Student: A lone cysteine sits in the mostly helical binding site of our target, the RNA polymerase sigma 28 subunit.

The target reads: MNNQRKQMNKRIVELREDYQRARGRINFLLAVKDHGEELENLEAFVGYIDNLVECFPESQRNVLRLCVLDDLPVTNAAAEIGYHYTWVHQLRDKAVETLEEILDGDNIIRSKHGIEIKEKLDELYGKSHSS

The starting 88-residue minibinder reads: SEERERQLRIFRELQALFIRAMREGDEEEKERAVDDFFELIIDHFDDIMDLVRSGRGGYREQFLSMLLLAFRIFGRDPEEFFDRLERR

Computed backbone of the complex, before any changes:
């Protein structure tokens, strides 16, 4: 139980760090007009996280952006959003729980079942494209 | 390219359906989003796989994550999905 909780928190921290690093790198690459494969990959990653956030209930979106992605203290986030800090704590907990469930999907990809699904997809695609 | 733009548009729609299916709300709306998610994959399998197999943008991991979570969370049978996919 404690290991699972620590690992999920660690993965959220890693996601935050990767997300912020990608945004900074994108800004740099755009500024120097380097529009290659690195930029495309970073924009796909940032776009995925942004789409994920956009699908949360509106009240949870701002909390997720400020408290999880930006790591703003709850009291500062509450002041910025205009919510009571107790409500921000509740929204943060709900958003984090959902996000942790989504991130657990990456573990499933590496499982035996996930590998079998990937291989089946590739097989069915290959049947359509014998070459 | 026009093909790449179409593939990306389809992929973004897939993400939107997946997230709609994950939201709290009306169970009928969630069930429809789950159905539409799988229908979109079946209808556009080649475009999705072309994007996924390009090795760019991390789309393979994103797609597999959504699909595997959809089977687990939404209780849908992978065999039924693959049977439909094979007959597409």
């Amino acid at each position: 139980m404690n290991n699972q909780r620590k690992q999920m928190n660690k993965r959220i921290v890693e996601l935050r760090e990767d997300y912020q690093r990608a945004r900074g790198r994108i800004n740099f690459l755009l500024a120097v007009k380097d529009h290659g494969e690195e930029l495309e990959n970073l924009e796909a990653f940032v776009g995925y996280i942004d789409n994920l956030v956009e699908c949360f209930p509106e009240s949870q979106r701002n909390v997720l952006r400020l408290c999880v992605l930006d790591d703003l203290p709850v009291t500062n986030a509450a002041a910025e959003i205009g919510y009571h800090y107790t409500w921000v704590h509740q929204l943060r907990d709900k958003a984090v729980e959902t996000l942790e469930e989504i991130l657990d999907g990456d573990n499933i990809i590496r499982s035996k079942h996930g590998i079998e699904i990937k291989e089946k997809l590739d097989e069915l695609y290959g049947k359509s494209h014998s070459s | 390219s026009e093909e790449r733009e179409r593939q990306l548009r389809i992929f973004r729609e897939l993400q939107a359906l997946f997230i709609r299916a994950m939201r709290e709300g009306d169970e009928e709306e969630k069930e429809r989003a789950v159905d539409d998610f799988f229908e979109l994959i079946i209808d556009h399998f080649d475009d999705i796989m072309d994007l996924v197999r390009s090795g760019r943008g991390g789309y393979r991991e994103q797609f597999l994550s959504m699909l595997l979570l959809a089977f687990r969370i939404f209780g849908r049978d992978p065999e039924e999905f693959f049977d439909r996919l094979e007959r597409r």

Tutor: Every structure and binding verdict here comes from computation, not measurement. Mutations are always in the binder, and each design is compared with the best so far, the working design.

Student: Does R12->H + R53->M + R72->Y weaken binding?

Tutor: Yes, predicted binding is far weaker, with no reliable pose. Binder R53 in helix 2 and R72 in helix 3 form salt bridges to target D122 and D104, while R12 only grazes the target. Removing both bridges may be the cost.

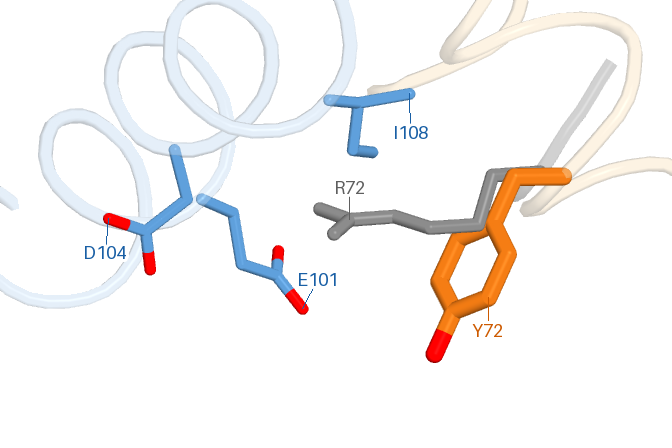
R72->Y, old side chain gray and new orange, with target E101, D104 and I108 in blue. The close-ups each come from a single predicted structure, whose polar contacts are dashed; the discussion ignores those that don't recur across predictions.

Student: Does R23->Q + I73->R gain or lose affinity?

Tutor: It gains predicted affinity and becomes the working design. In helix 1, position 23 trades contact with target P57 for hydrogen bonds to Q60 and T98. In helix 3, arginine turns simple packing against target E101 into a salt bridge. Either could help.

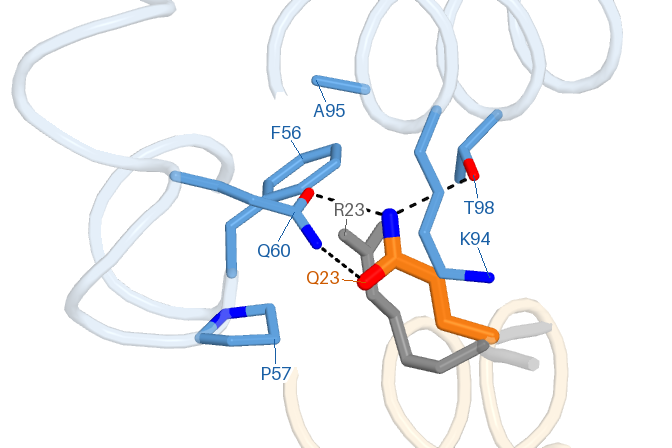
R23->Q with target P57, Q60, K94 and T98.

Student: After R53->K + L85->F, how well does it bind?

Tutor: About as well as before, by prediction, so neither is kept. Lysine preserves the bridge to target D122, and phenylalanine in helix 4 meets target L124 as leucine does.

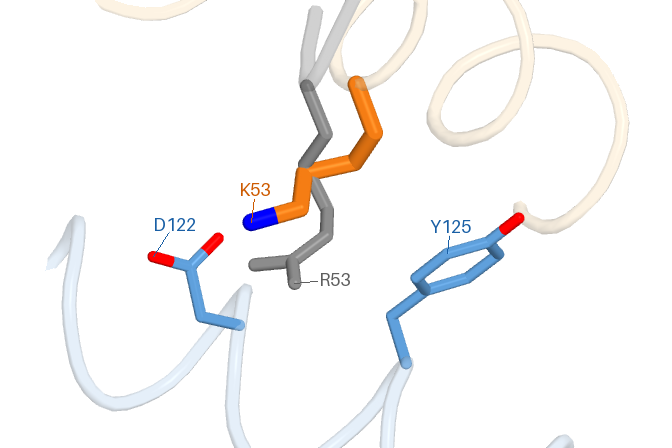
R53->K with target D122 and Y125.

Student: How does I19->E + F45->W + R60->E stack up?

Tutor: Far behind in the modelling, with no trustworthy pose. Glutamate replaces an isoleucine lying against target C55 and F56, and an arginine paired with target D122. Tryptophan enlarges a ring resting on target L121, L124 and Y125. Misplaced charge and crowding are both plausible causes.

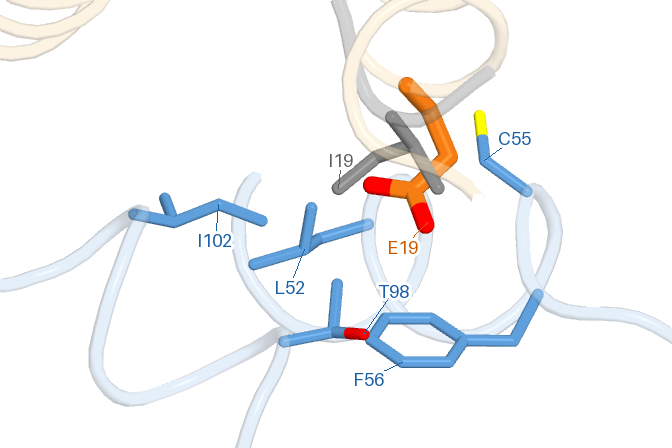
I19->E with target C55, F56 and I102.

Student: Is Q15->R + Q23->R going to bind worse?

Tutor: Yes, worse is the prediction. Along helix 1, position 15 moves from target C55 to Y48 and N51. Position 23 returns to target P57, surrendering hydrogen bonds to Q60 and T98, which probably suit an amide better.

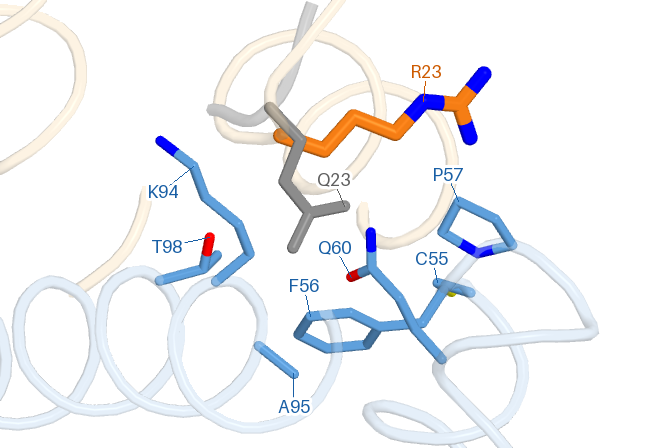
Q23->R with target P57, Q60 and T98.

Student: How does R12->E + I19->L + E61->Y compare with the working design?

Tutor: Its expected affinity falls short. Binder E12 makes no lasting contact, L19 exchanges target F56 for N51, and binder Q23 loses its bond to target Q60. The tyrosine in helix 3 reaches target D106 and I109, apparently without compensating.

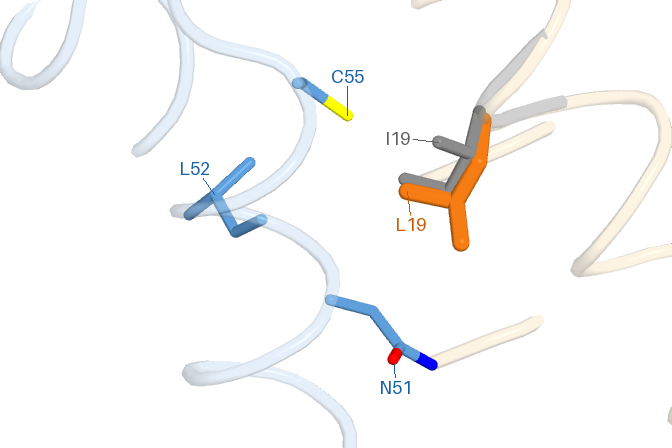
I19->L with target N51, L52 and C55.

Student: Does A16->Q + G25->D make a weaker binder?

Tutor: No, it is predicted to be stronger, and both carry forward. The longer glutamine in helix 1 rests against target C55, which alanine only brushes. The loop aspartate just reaches target K94, where opposite charges may help.

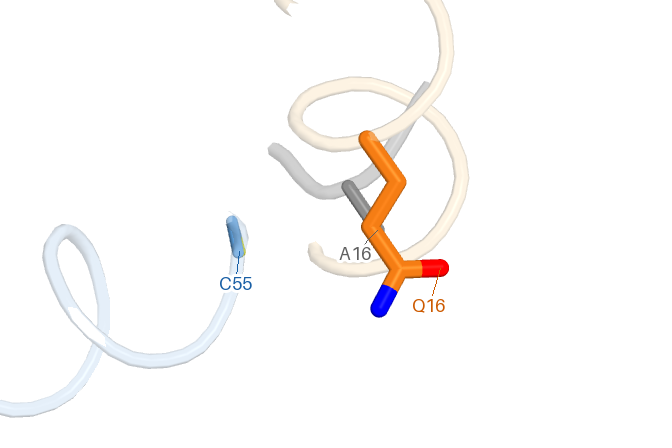
A16->Q with target C55.

Student: Is affinity gained or lost with F45->G + F81->I + F82->Y?

Tutor: Much is lost, as computed. Glycine strips nearly all the packing from position 45 in helix 2. In helix 4, I81 loses a faint contact, and Y82 lets go of target I117 and L121. Binder D50 and R53 also lose polar links, suggesting this whole region loosens.

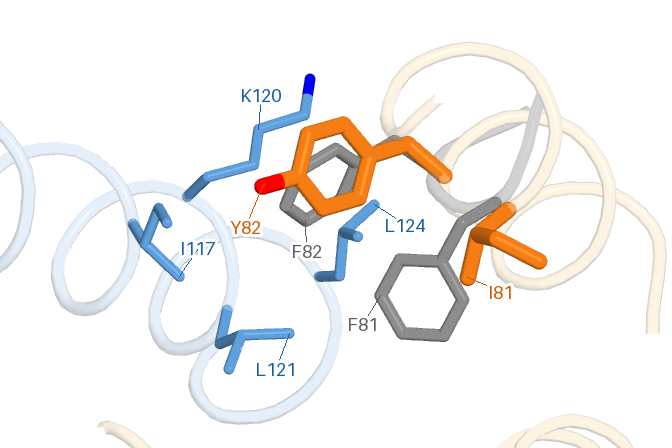
F82->Y + F81->I with target I117, K120, L121 and L124.

Student: How well does it bind after I19->L + F71->M?

Tutor: Less well, the predictions say. Leucine keeps target C55 and F56 but swaps T98 for L52, and binder Q23 loses its bond to target K94's backbone. In helix 3, M71 gives up a marginal touch on target I117. Isoleucine's branching may matter, though neither leucine design isolates it.

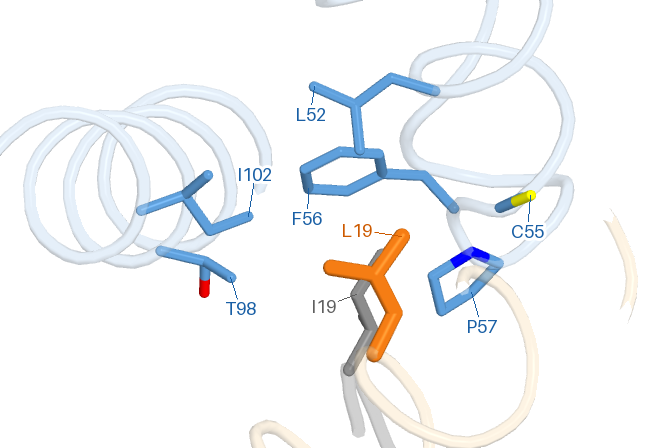
I19->L with target L52, C55, F56 and T98.

Student: Where does M22->N + F82->Q stand?

Tutor: Far behind in predicted binding. Position 22 in helix 1 goes from packing against target E101 to skimming it. Binder F82 covers target I117, K120, L121 and L124, whereas glutamine retains only K120. Smaller polar groups seem unable to replace that nonpolar surface.

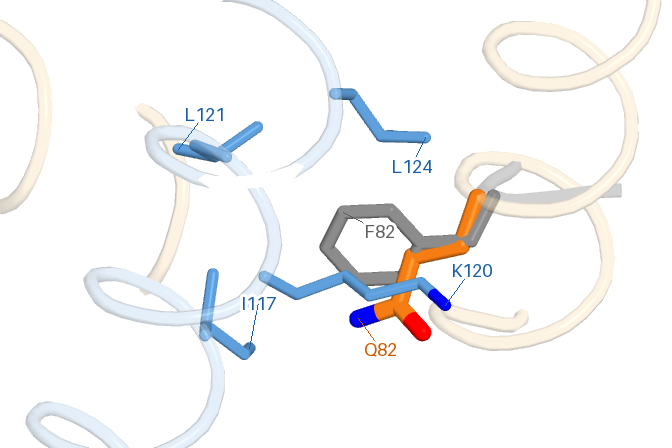
F82->Q with target I117, K120, L121 and L124.

Student: Will Q15->R + Q23->R + R73->L bind worse?

Tutor: Yes, far worse by prediction, and no dependable pose emerges. The earlier arginine pair now comes with removal of the bridge to target E101. That may deepen the loss, although the working design has also changed since.

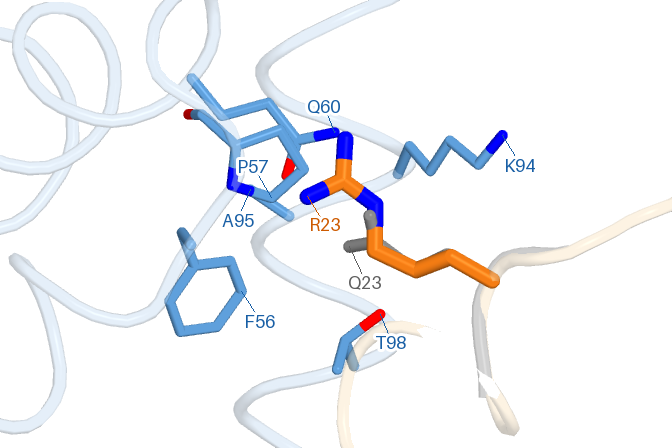
Q23->R with target Q60, K94 and T98.

Student: How does I19->N + E61->D compare?

Tutor: It falls far short in computed affinity. Asparagine hydrogen-bonds to the backbone of target C55 but leaves F56 and T98, and binder Q15, Q16 and M22 lose packing too. The aspartate settles against target I109. The new hydrogen bond seems poor payment for that lost packing.

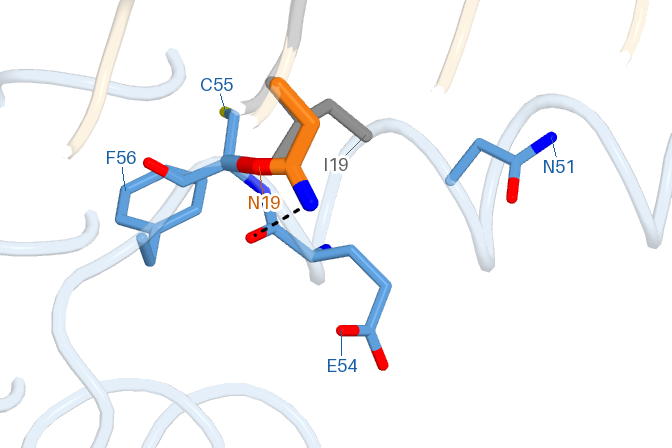
I19->N with target N51, E54, C55 and F56.

Student: Does L8->I + M22->L + R53->Q weaken it?

Tutor: No, modelled binding strengthens, making this the working design. Position 8 stays off the interface, while position 22 shifts from target E101 to T98. Binder Q53 keeps target Y125 and hydrogen-bonds to D122, so positive charge looks dispensable there. No single mutation can take the credit.

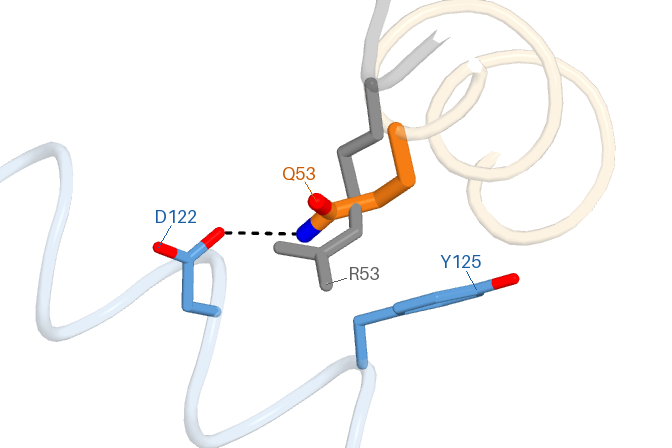
R53->Q with target D122 and Y125.

Student: Does L22->Y + E61->Q + F82->Q gain or lose?

Tutor: It loses predicted affinity. Tyrosine adds contact with target E101, but binder Q61 eases off target I109, and binder Q82 again holds only target K120. Uncovering the surrounding hydrophobic patch is a likely cost.

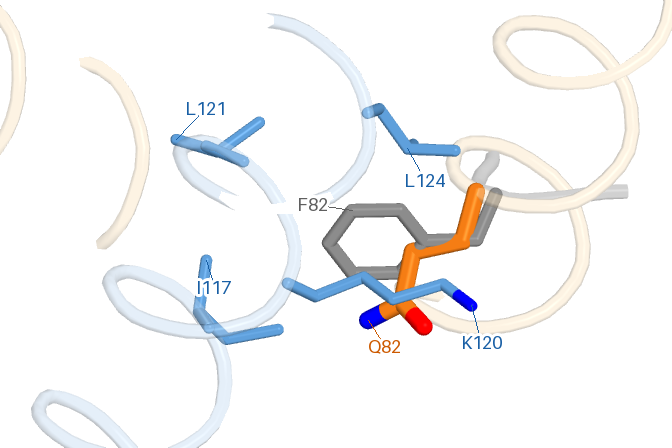
F82->Q with target I117, K120, L121 and L124.

Student: After Q7->N + E31->Q + E61->N, how well does it bind?

Tutor: It is expected to bind better, and all three are kept. Positions 7 and 31, in helices 1 and 2, have no stable target contact, and N61 stays on target I109. Binder L64 gains target I117, while binder R60 loses its bridge to target D122. These contacts don't clearly explain the gain.

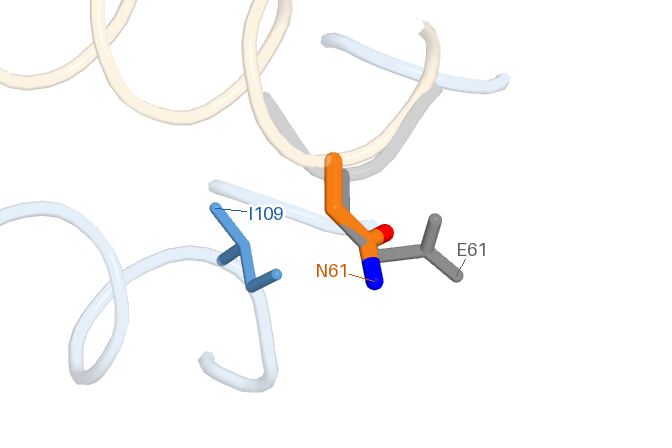
E61->N with target I109.

Student: How does F45->I + F82->Y stack up?

Tutor: Behind the working design, as modelled. Isoleucine keeps target Y125 but loses L121 and L124, and the new tyrosine touches only target K120. Binder R60 regains its bridge, but the lost hydrophobic packing appears to outweigh it.

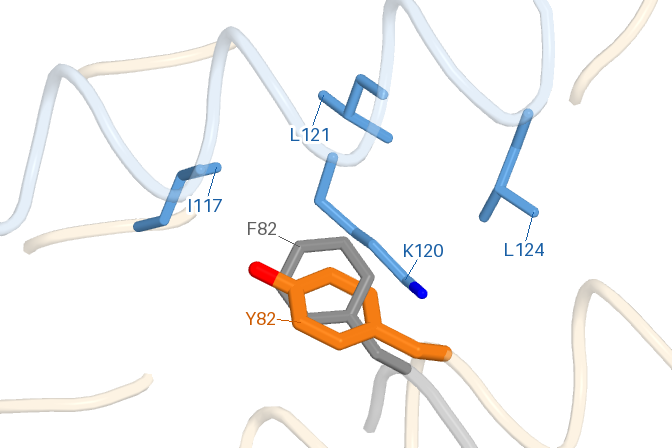
F82->Y with target I117, K120, L121 and L124.

Student: Which design is best overall?

Tutor: The working design that took in Q7->N + E31->Q + E61->N. It is predicted to bind far better than the start, with a confidently modelled interface.

Its sequence is: SEERERNIRIFRELQQLFIRALQEDDEEEKQRAVDDFFELIIDHFDDIMDLVQSGRGGYRNQFLSMLLLAFRRFGRDPEEFFDRLERR

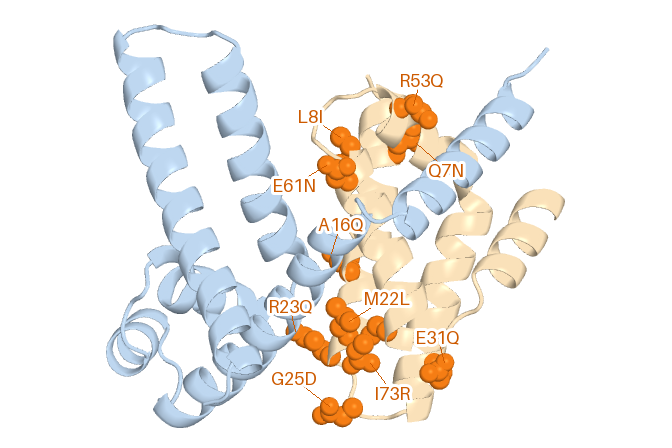
The final complex, target pale blue and binder pale orange, with side chains that differ from the start as orange spheres.

Student: What does this target want from a binder?

Tutor: The predictions favor hydrophobic packing edged by polar partners, though mutations always come in groups here, so individual roles are inferred. Binder F45 and F82 cover the target's I117, L121, L124 and Y125, and binder I19 sits against target C55, F56 and I102. Binder leucines 64, 67, 68 and 69, never varied, line the surface between.

Around these, the predictions favor binder Q23 for hydrogen bonds to target Q60 and T98, and binder R72, R73 and D25 opposite target D104, E101 and K94, respectively. Binder position 53 accepts arginine, lysine or glutamine, each able to donate a hydrogen bond to target D122.

Avoid shrinking either phenylalanine or making it more polar, even as tyrosine. Avoid arginine at binder position 23 and removing the bridges at 72 and 73. Keep binder I19 too: every design replacing it, even with leucine, has weaker predicted binding.